# Designing a minibinder against an SCP-2 sterol transfer family protein

The surface this binder covers is built mostly from helices and loops, with aromatic side chains lying among charged ones. It belongs to our target, an SCP-2 sterol transfer family protein from the Terrabacteria group.

Target sequence: MNALQELGGTAEAALERLNADPEFTLKARKWEGRFKVVRGNDTVVIQMHEGAVDRIEVDPTIFTAADFTIAASKEEWDRLLVREPAPFYQDIYSAWLHHGFTVDGDLEQFFGFHMALRRLQQMLRGIE

The binder has 69 residues and meets the target with two helices, the loop between them and an N-terminal tail.

Starting binder sequence: NRPPFRSTAEDQAEELSDLAEIFALRVEYYAKTPLSPKERLASARDVEVVYRLMEKALARIVKRAEREA

The two are predicted to dock like this:
């Protein structure tokens, strides 16, 4: 099981889904970097190159570098990924400030691509 | 691996533009979400945080323009 499971059962399916989404690719343009998503025991590293997803690594080793990490328990992600979430679960930023999400690392990159991450959240919620 | 953060005038303008989008989302959430009085205060403070980030981003734009004039 991967941290992006709602996008598809494999890293390849999730990658294709993200790169096919016009809103994600628009908001991710010029993105060069790597970020990690931790969802309970499931982890992926997402490599961005020239605004597209270049590679998704499922359950990377502890030596895999990332520019920043978004992490929360499975239960916290479940609360964030419902269509009408409770207060301050509307996005990762609010859940970081008020609940049990953490964002560690290159915060300039996190904020710079917040709108792409917001679209990722929408896609994980099943919103077209 | 990533380029220097906000190193060009275009990158600085994009930063402010992105913050403006985030700001608008926070204001909308504040205005439209059923919140308790305590939660409404917290939401208003979230709006204020983004505004402060916008002030800093705008200051960098103005300083760059002043240096180049």
């Amino acid at each position: 099981m991967n941290a992006l499971q709602e996008l598809g059962g494999t890293a390849e399916a999730a990658l294709e889904r993200l790169n096919a989404d016009p809103e994600f690719t628009l908001k991710a343009r010029k993105w060069e970097g790597r970020f990690k998503v931790v969802r309970g025991n499931d982890t992926v590293v997402i490599q961005m190159h020239e605004g597209a997803v270049d590679r998704i690594e499922v359950d990377p080793t502890i030596f895999t570098a990332a520019d920043f990490t978004i992490a929360a328990s499975k239960e916290e992600w479940d609360r964030l990924l419902v269509r009408e979430p409770a207060p301050f679960y509307q996005d990762i930023y609010s859940a970081w400030l008020h609940h049990g999400f953490t964002v560690d690392g290159d915060l300039e990159q996190f904020f710079g691509f917040h709108m792409a991450l917001r679209r990722l959240q929408q896609m994980l919620r099943g919103i077209e | 691996n990533r380029p220097p953060f906000r190193s060009t005038a275009e990158d600085q303008a994009e930063e402010l533009s992105d913050l403006a989008e985030i700001f608008a989302l926070r204001v909308e959430y504040y205005a439209k979400t059923p919140l308790s009085p305590k939660e409404r205060l917290a939401s208003a403070r979230d709006v204020e945080v983004v505004y402060r980030l916008m002030e800093k981003a705008l200051a960098r734009i103005v300083k760059r323009a002043e240096r180049e004039a």

All structures and binding outcomes here are computed predictions, with no measurements behind them. Each variant makes one substitution in the running best, initially the starting binder.

1. Q: Does changing binder arginine 6 to asparagine make a stronger or a weaker binder? A: Neither; predicted binding is about equal. In the tail, Arg6 only grazes target Gly112, and asparagine finds no lasting partner, so there seems little to lose. Elsewhere, binder Leu53 settles against target Phe111.

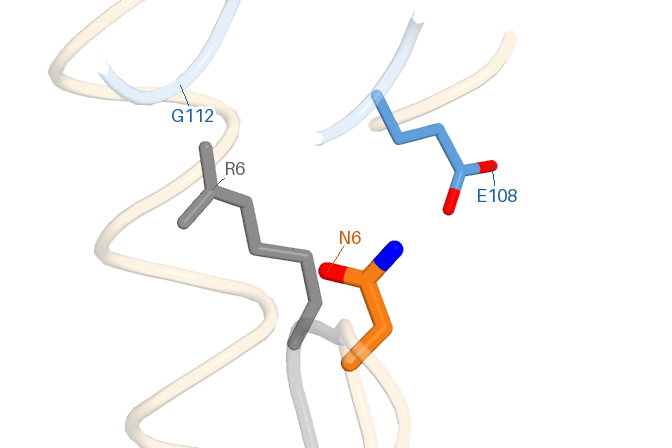
Arginine 6 to asparagine, with the old side chain gray, the new one orange, and target Glu108 and Gly112 blue. In every panel, a dashed line is a polar contact in that particular model; the discussion ignores those that don't recur across predictions.

2. Q: Should tyrosine 29 to asparagine bind worse than the running best? A: Yes, it is predicted to bind worse. Binder Tyr29, in the first helix, hydrogen-bonds to the backbone of target Phe88 and rests against Phe88 and Gln90. The variant cannot be placed reliably on the target, so what asparagine does instead is unknown.

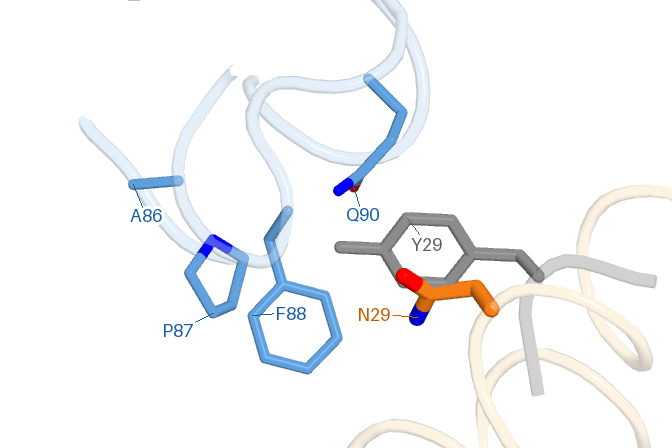
Tyrosine 29 to asparagine, with target Ala86, Pro87, Phe88 and Gln90.

3. Q: Does arginine 2 to alanine cost us any binding? A: No, modelled binding holds. The binder's tail gives up salt bridges to target Asp106 and Glu108, while binder Leu53 gains contact with target Phe111. Charge pairs on a flexible tail often contribute little, which may be the case here.

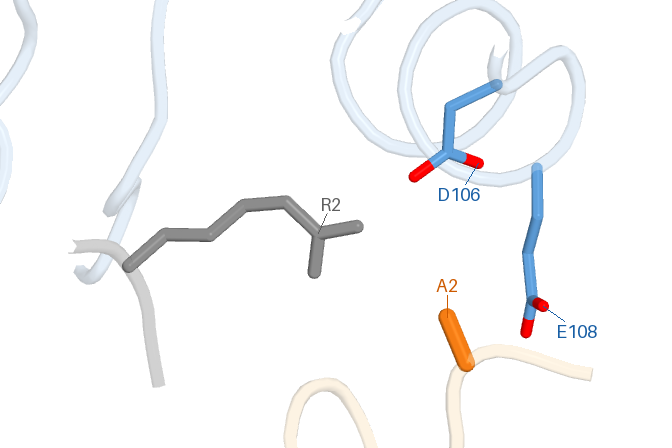
Arginine 2 to alanine, with the old binder laid onto the new pose beside target Asp106 and Glu108.

4. Q: Which better describes the tyrosine 29 to aspartate variant, stronger or weaker? A: Neither; it is expected to bind comparably. Aspartate still touches target Gln90 but lets go of Phe88. Binder Arg26 also loses its hydrogen bond to target Ser94 and sits near the like charge of target Arg118. These contacts do not explain why aspartate is tolerated when asparagine is not.

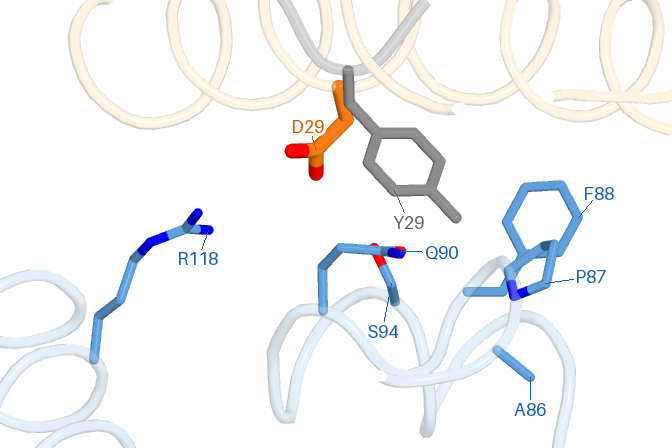
Tyrosine 29 to aspartate, with target Phe88, Gln90, Ser94 and Arg118.

5. Q: Should we expect poorer binding from leucine 25 to proline? A: No, the prediction is about the same. Binder Leu25 lies against target Met115 and Arg118, whereas proline just brushes Arg118. Proline also tends to disturb helices, so its tolerance in the first helix has no obvious explanation.

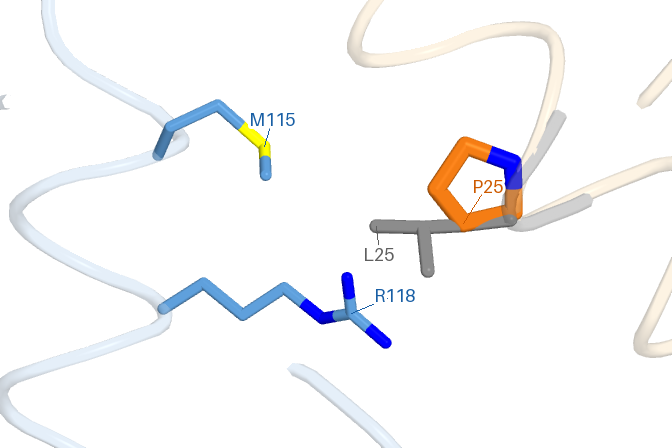
Leucine 25 to proline, with target Met115 and Arg118.

6. Q: Does leucine 25 to phenylalanine carry a cost? A: Yes, predicted binding falls. Leucine fits against target Met115 and Arg118, but no dependable arrangement emerges with phenylalanine. Since proline is tolerated, excess bulk may matter more here than lost contact.

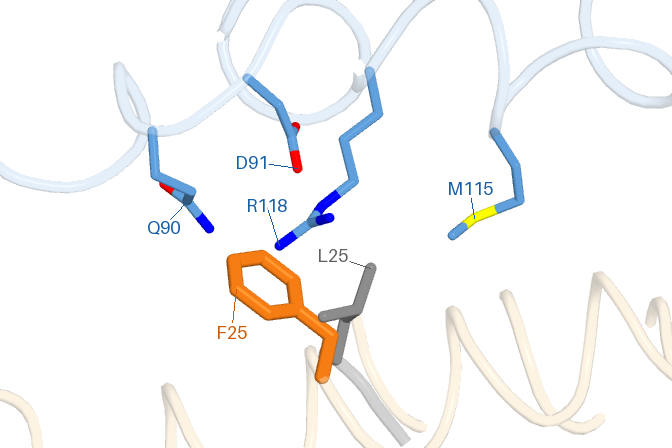
Leucine 25 to phenylalanine, with target Gln90, Asp91, Met115 and Arg118.

7. Q: Is the glutamate 39 to isoleucine variant stronger or weaker than the running best? A: Weaker, by prediction. Binder Glu39, in the second helix, leans on target Pro87 and Phe88. A branched, nonpolar side chain may suit that loop less well, though the variant's position is too uncertain to tell.

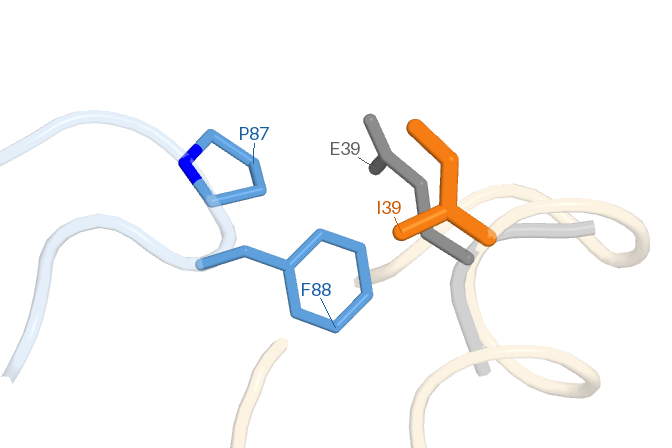
Glutamate 39 to isoleucine, with target Pro87 and Phe88.

8. Q: Would serine 43 to leucine bind worse than the running best? A: Yes, computed binding is worse. Binder Ser43 sits directly against target Phe88, perhaps leaving too little room for leucine. The variant yields no trustworthy pose in which to check that idea.

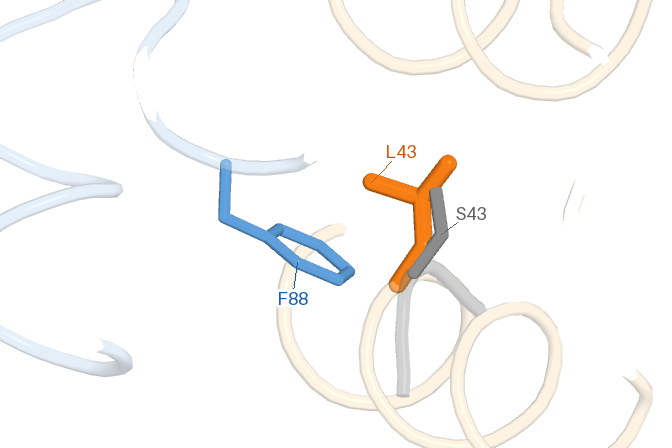
Serine 43 to leucine, with target Phe88.

9. Q: Do we lose anything with aspartate 18 to serine? A: No, predicted binding improves. In the first helix, Asp18 hardly reaches target Gly112. Serine nestles against it and hydrogen-bonds to the backbone of Phe111 and Gly112, while binder Leu19 and Leu53 close onto Phe111. A small, neutral hydroxyl probably approaches this backbone more easily than a carboxylate. Ser18 is carried forward in the new running best.

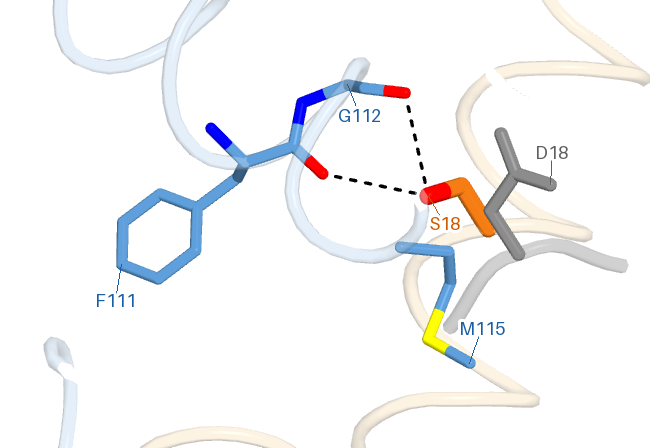
Aspartate 18 to serine, with target Phe111, Gly112 and Met115.

10. Q: Does glutamate 14 to glutamine give a stronger binder or a weaker one? A: A far stronger one, as modelled. Binder Glu14 forms a salt bridge with target Arg29. Glutamine instead lies against target Gly112 and Phe113 and hydrogen-bonds to the Gly112 backbone, plausibly because its amide can donate a hydrogen bond where a carboxylate cannot. Binder Ser7 gains a hydrogen bond to target Glu108, and binder Ile22 loses contact with target Phe111. Gln14 joins Ser18 in the running best.

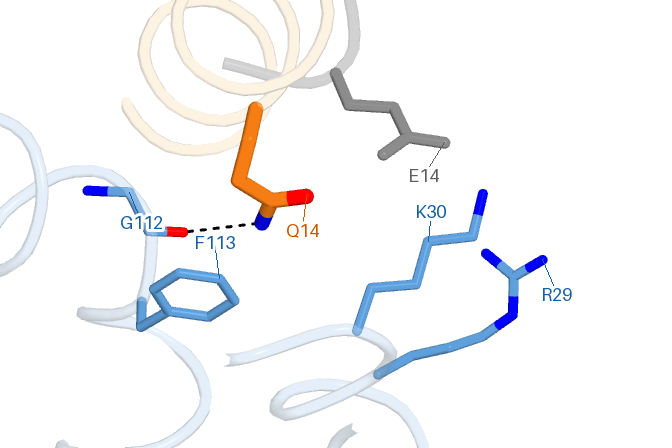
Glutamate 14 to glutamine, with target Arg29, Lys30, Gly112 and Phe113.

11. Q: Should glutamate 39 to tryptophan bind worse than the running best? A: Yes, far worse in the prediction. Glutamate touches both Pro87 and Phe88 of the target, while tryptophan keeps only Phe88. Together with the isoleucine result, this suggests the site prefers a slender, polar side chain to a bulky hydrophobic one.

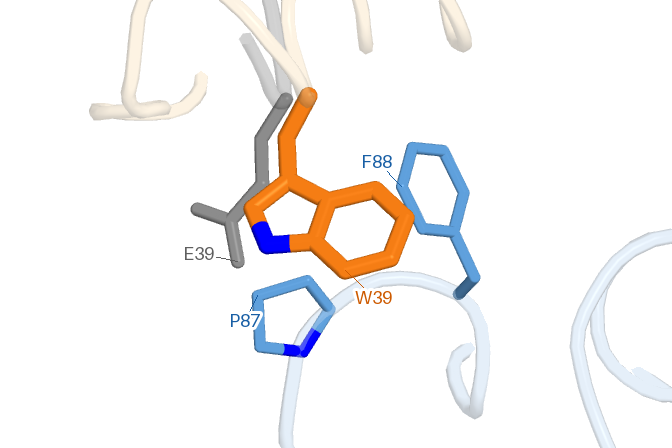
Glutamate 39 to tryptophan, with target Pro87 and Phe88.

12. Q: Does tyrosine 29 to serine cost us binding? A: Yes, the predicted loss is large. Serine gives up both the hydrogen bond and the packing with target Phe88 and scarcely reaches Gln90, although binder Arg60 gains a salt bridge to target Glu108. The tolerated aspartate also loses Phe88 but keeps Gln90, so Gln90 contact may matter. That inference is tentative because the two variants come from different running bests.

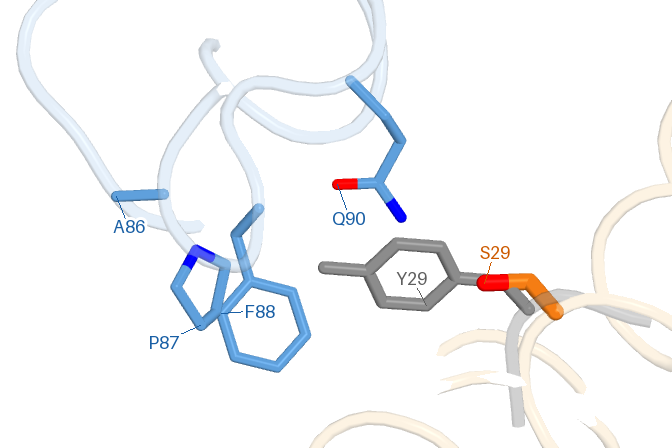
Tyrosine 29 to serine, with target Ala86, Pro87, Phe88 and Gln90.

13. Q: Which describes glutamine 14 to methionine, stronger or weaker? A: Weaker, as computed. Methionine retains contact with target Phe113 but cannot supply the hydrogen bond to the Gly112 backbone, and the bond from binder Ser7 to target Glu108 also disappears. The side chains are similar in size, which points to the amide as glutamine's advantage.

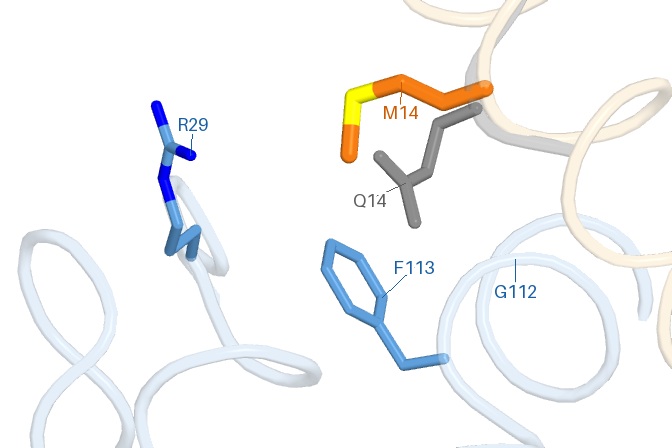
Glutamine 14 to methionine, with target Arg29, Gly112 and Phe113.

14. Q: Is arginine 26 to asparagine likely to bind worse? A: No, it is predicted to bind about as well. Binder Arg26 makes a salt bridge with target Asp91 and a hydrogen bond with Ser94, whereas asparagine only skims Tyr93 and Ser94. Other contacts may compensate: binder Tyr29 hydrogen-bonds to target Gln90, binder Asp46 gains a backbone hydrogen bond with target Tyr93, and binder Arg60 pairs with target Glu108. The running best keeps arginine.

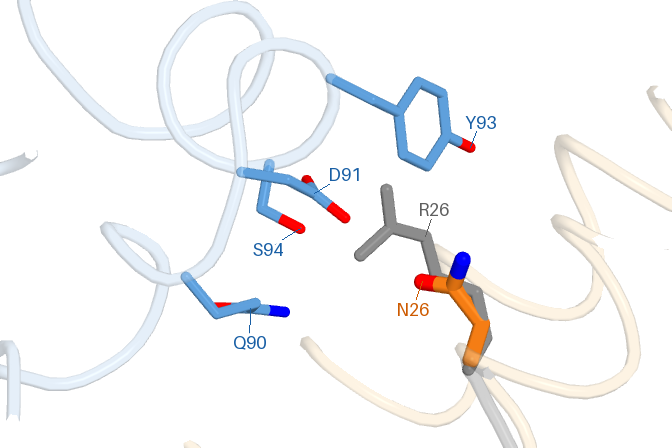
Arginine 26 to asparagine, with target Gln90, Asp91, Tyr93 and Ser94.

15. Q: Is there a price for isoleucine 22 to methionine? A: No, it gains modelled binding. Binder Ile22 rests on target His114, and methionine keeps that contact while reaching Tyr93 and Phe111. Its longer, unbranched chain probably fits better among these rings. Met22 is carried forward.

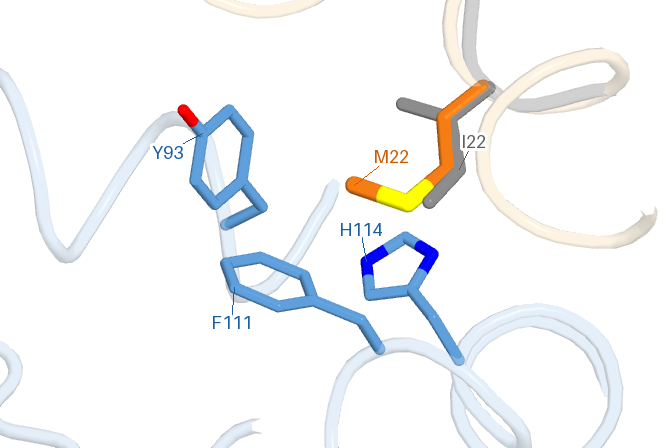
Isoleucine 22 to methionine, with target Tyr93, Phe111 and His114.

16. Q: Is the arginine 6 to glycine variant stronger or weaker than the running best? A: Stronger, according to the prediction. Binder Arg6 has no stable partner in this design, and glycine only brushes target Glu108. Around it, binder Arg2 gains contact with target Glu32 and a salt bridge to Asp67, binder Phe5 settles on target Glu108, and binder Ser7 loses its hydrogen bond there. Glycine may let the tail bend in a way the earlier asparagine does not. Gly6 is kept.

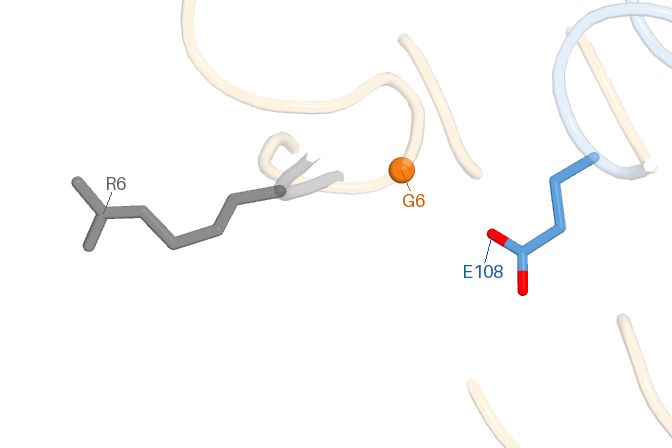
Arginine 6 to glycine, with the old binder laid onto the new pose beside target Glu108.

The best design of the series combines Gly6, Gln14, Ser18 and Met22. It is predicted to bind far better than the start, and its interface is modelled with confidence.

Final binder sequence: NRPPFGSTAEDQAQELSSLAEMFALRVEYYAKTPLSPKERLASARDVEVVYRLMEKALARIVKRAEREA

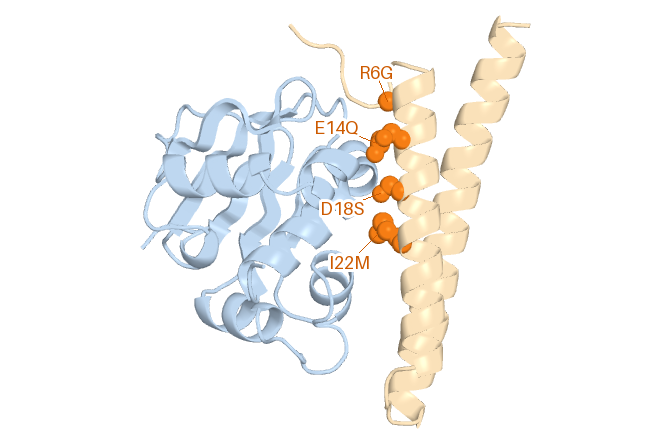
The whole final complex, with the target pale blue, the binder pale orange and the side chains that differ from the start as orange spheres.

So what does this target want from a binder? Along the backbone of target Phe111 and Gly112, the predictions favor neutral hydrogen-bond donors over acids: glutamine at binder position 14 and serine at 18. They favor flexible, hydrophobic methionine at 22, among target Tyr93, Phe111 and His114, and glycine at 6 in the binder's tail.

At the target loop bearing Pro87, Phe88 and Gln90, the predictions favor keeping binder Tyr29, the slender Glu39 and the small Ser43. They argue against isoleucine or tryptophan at 39, leucine at 43, and asparagine or serine at 29, although aspartate is tolerated there. The salt bridges of binder Arg2 and Arg26 each appear dispensable in the designs where they are removed. At binder position 25, facing target Met115 and Arg118, the predictions accept leucine or the smaller proline but disfavor the bulkier phenylalanine.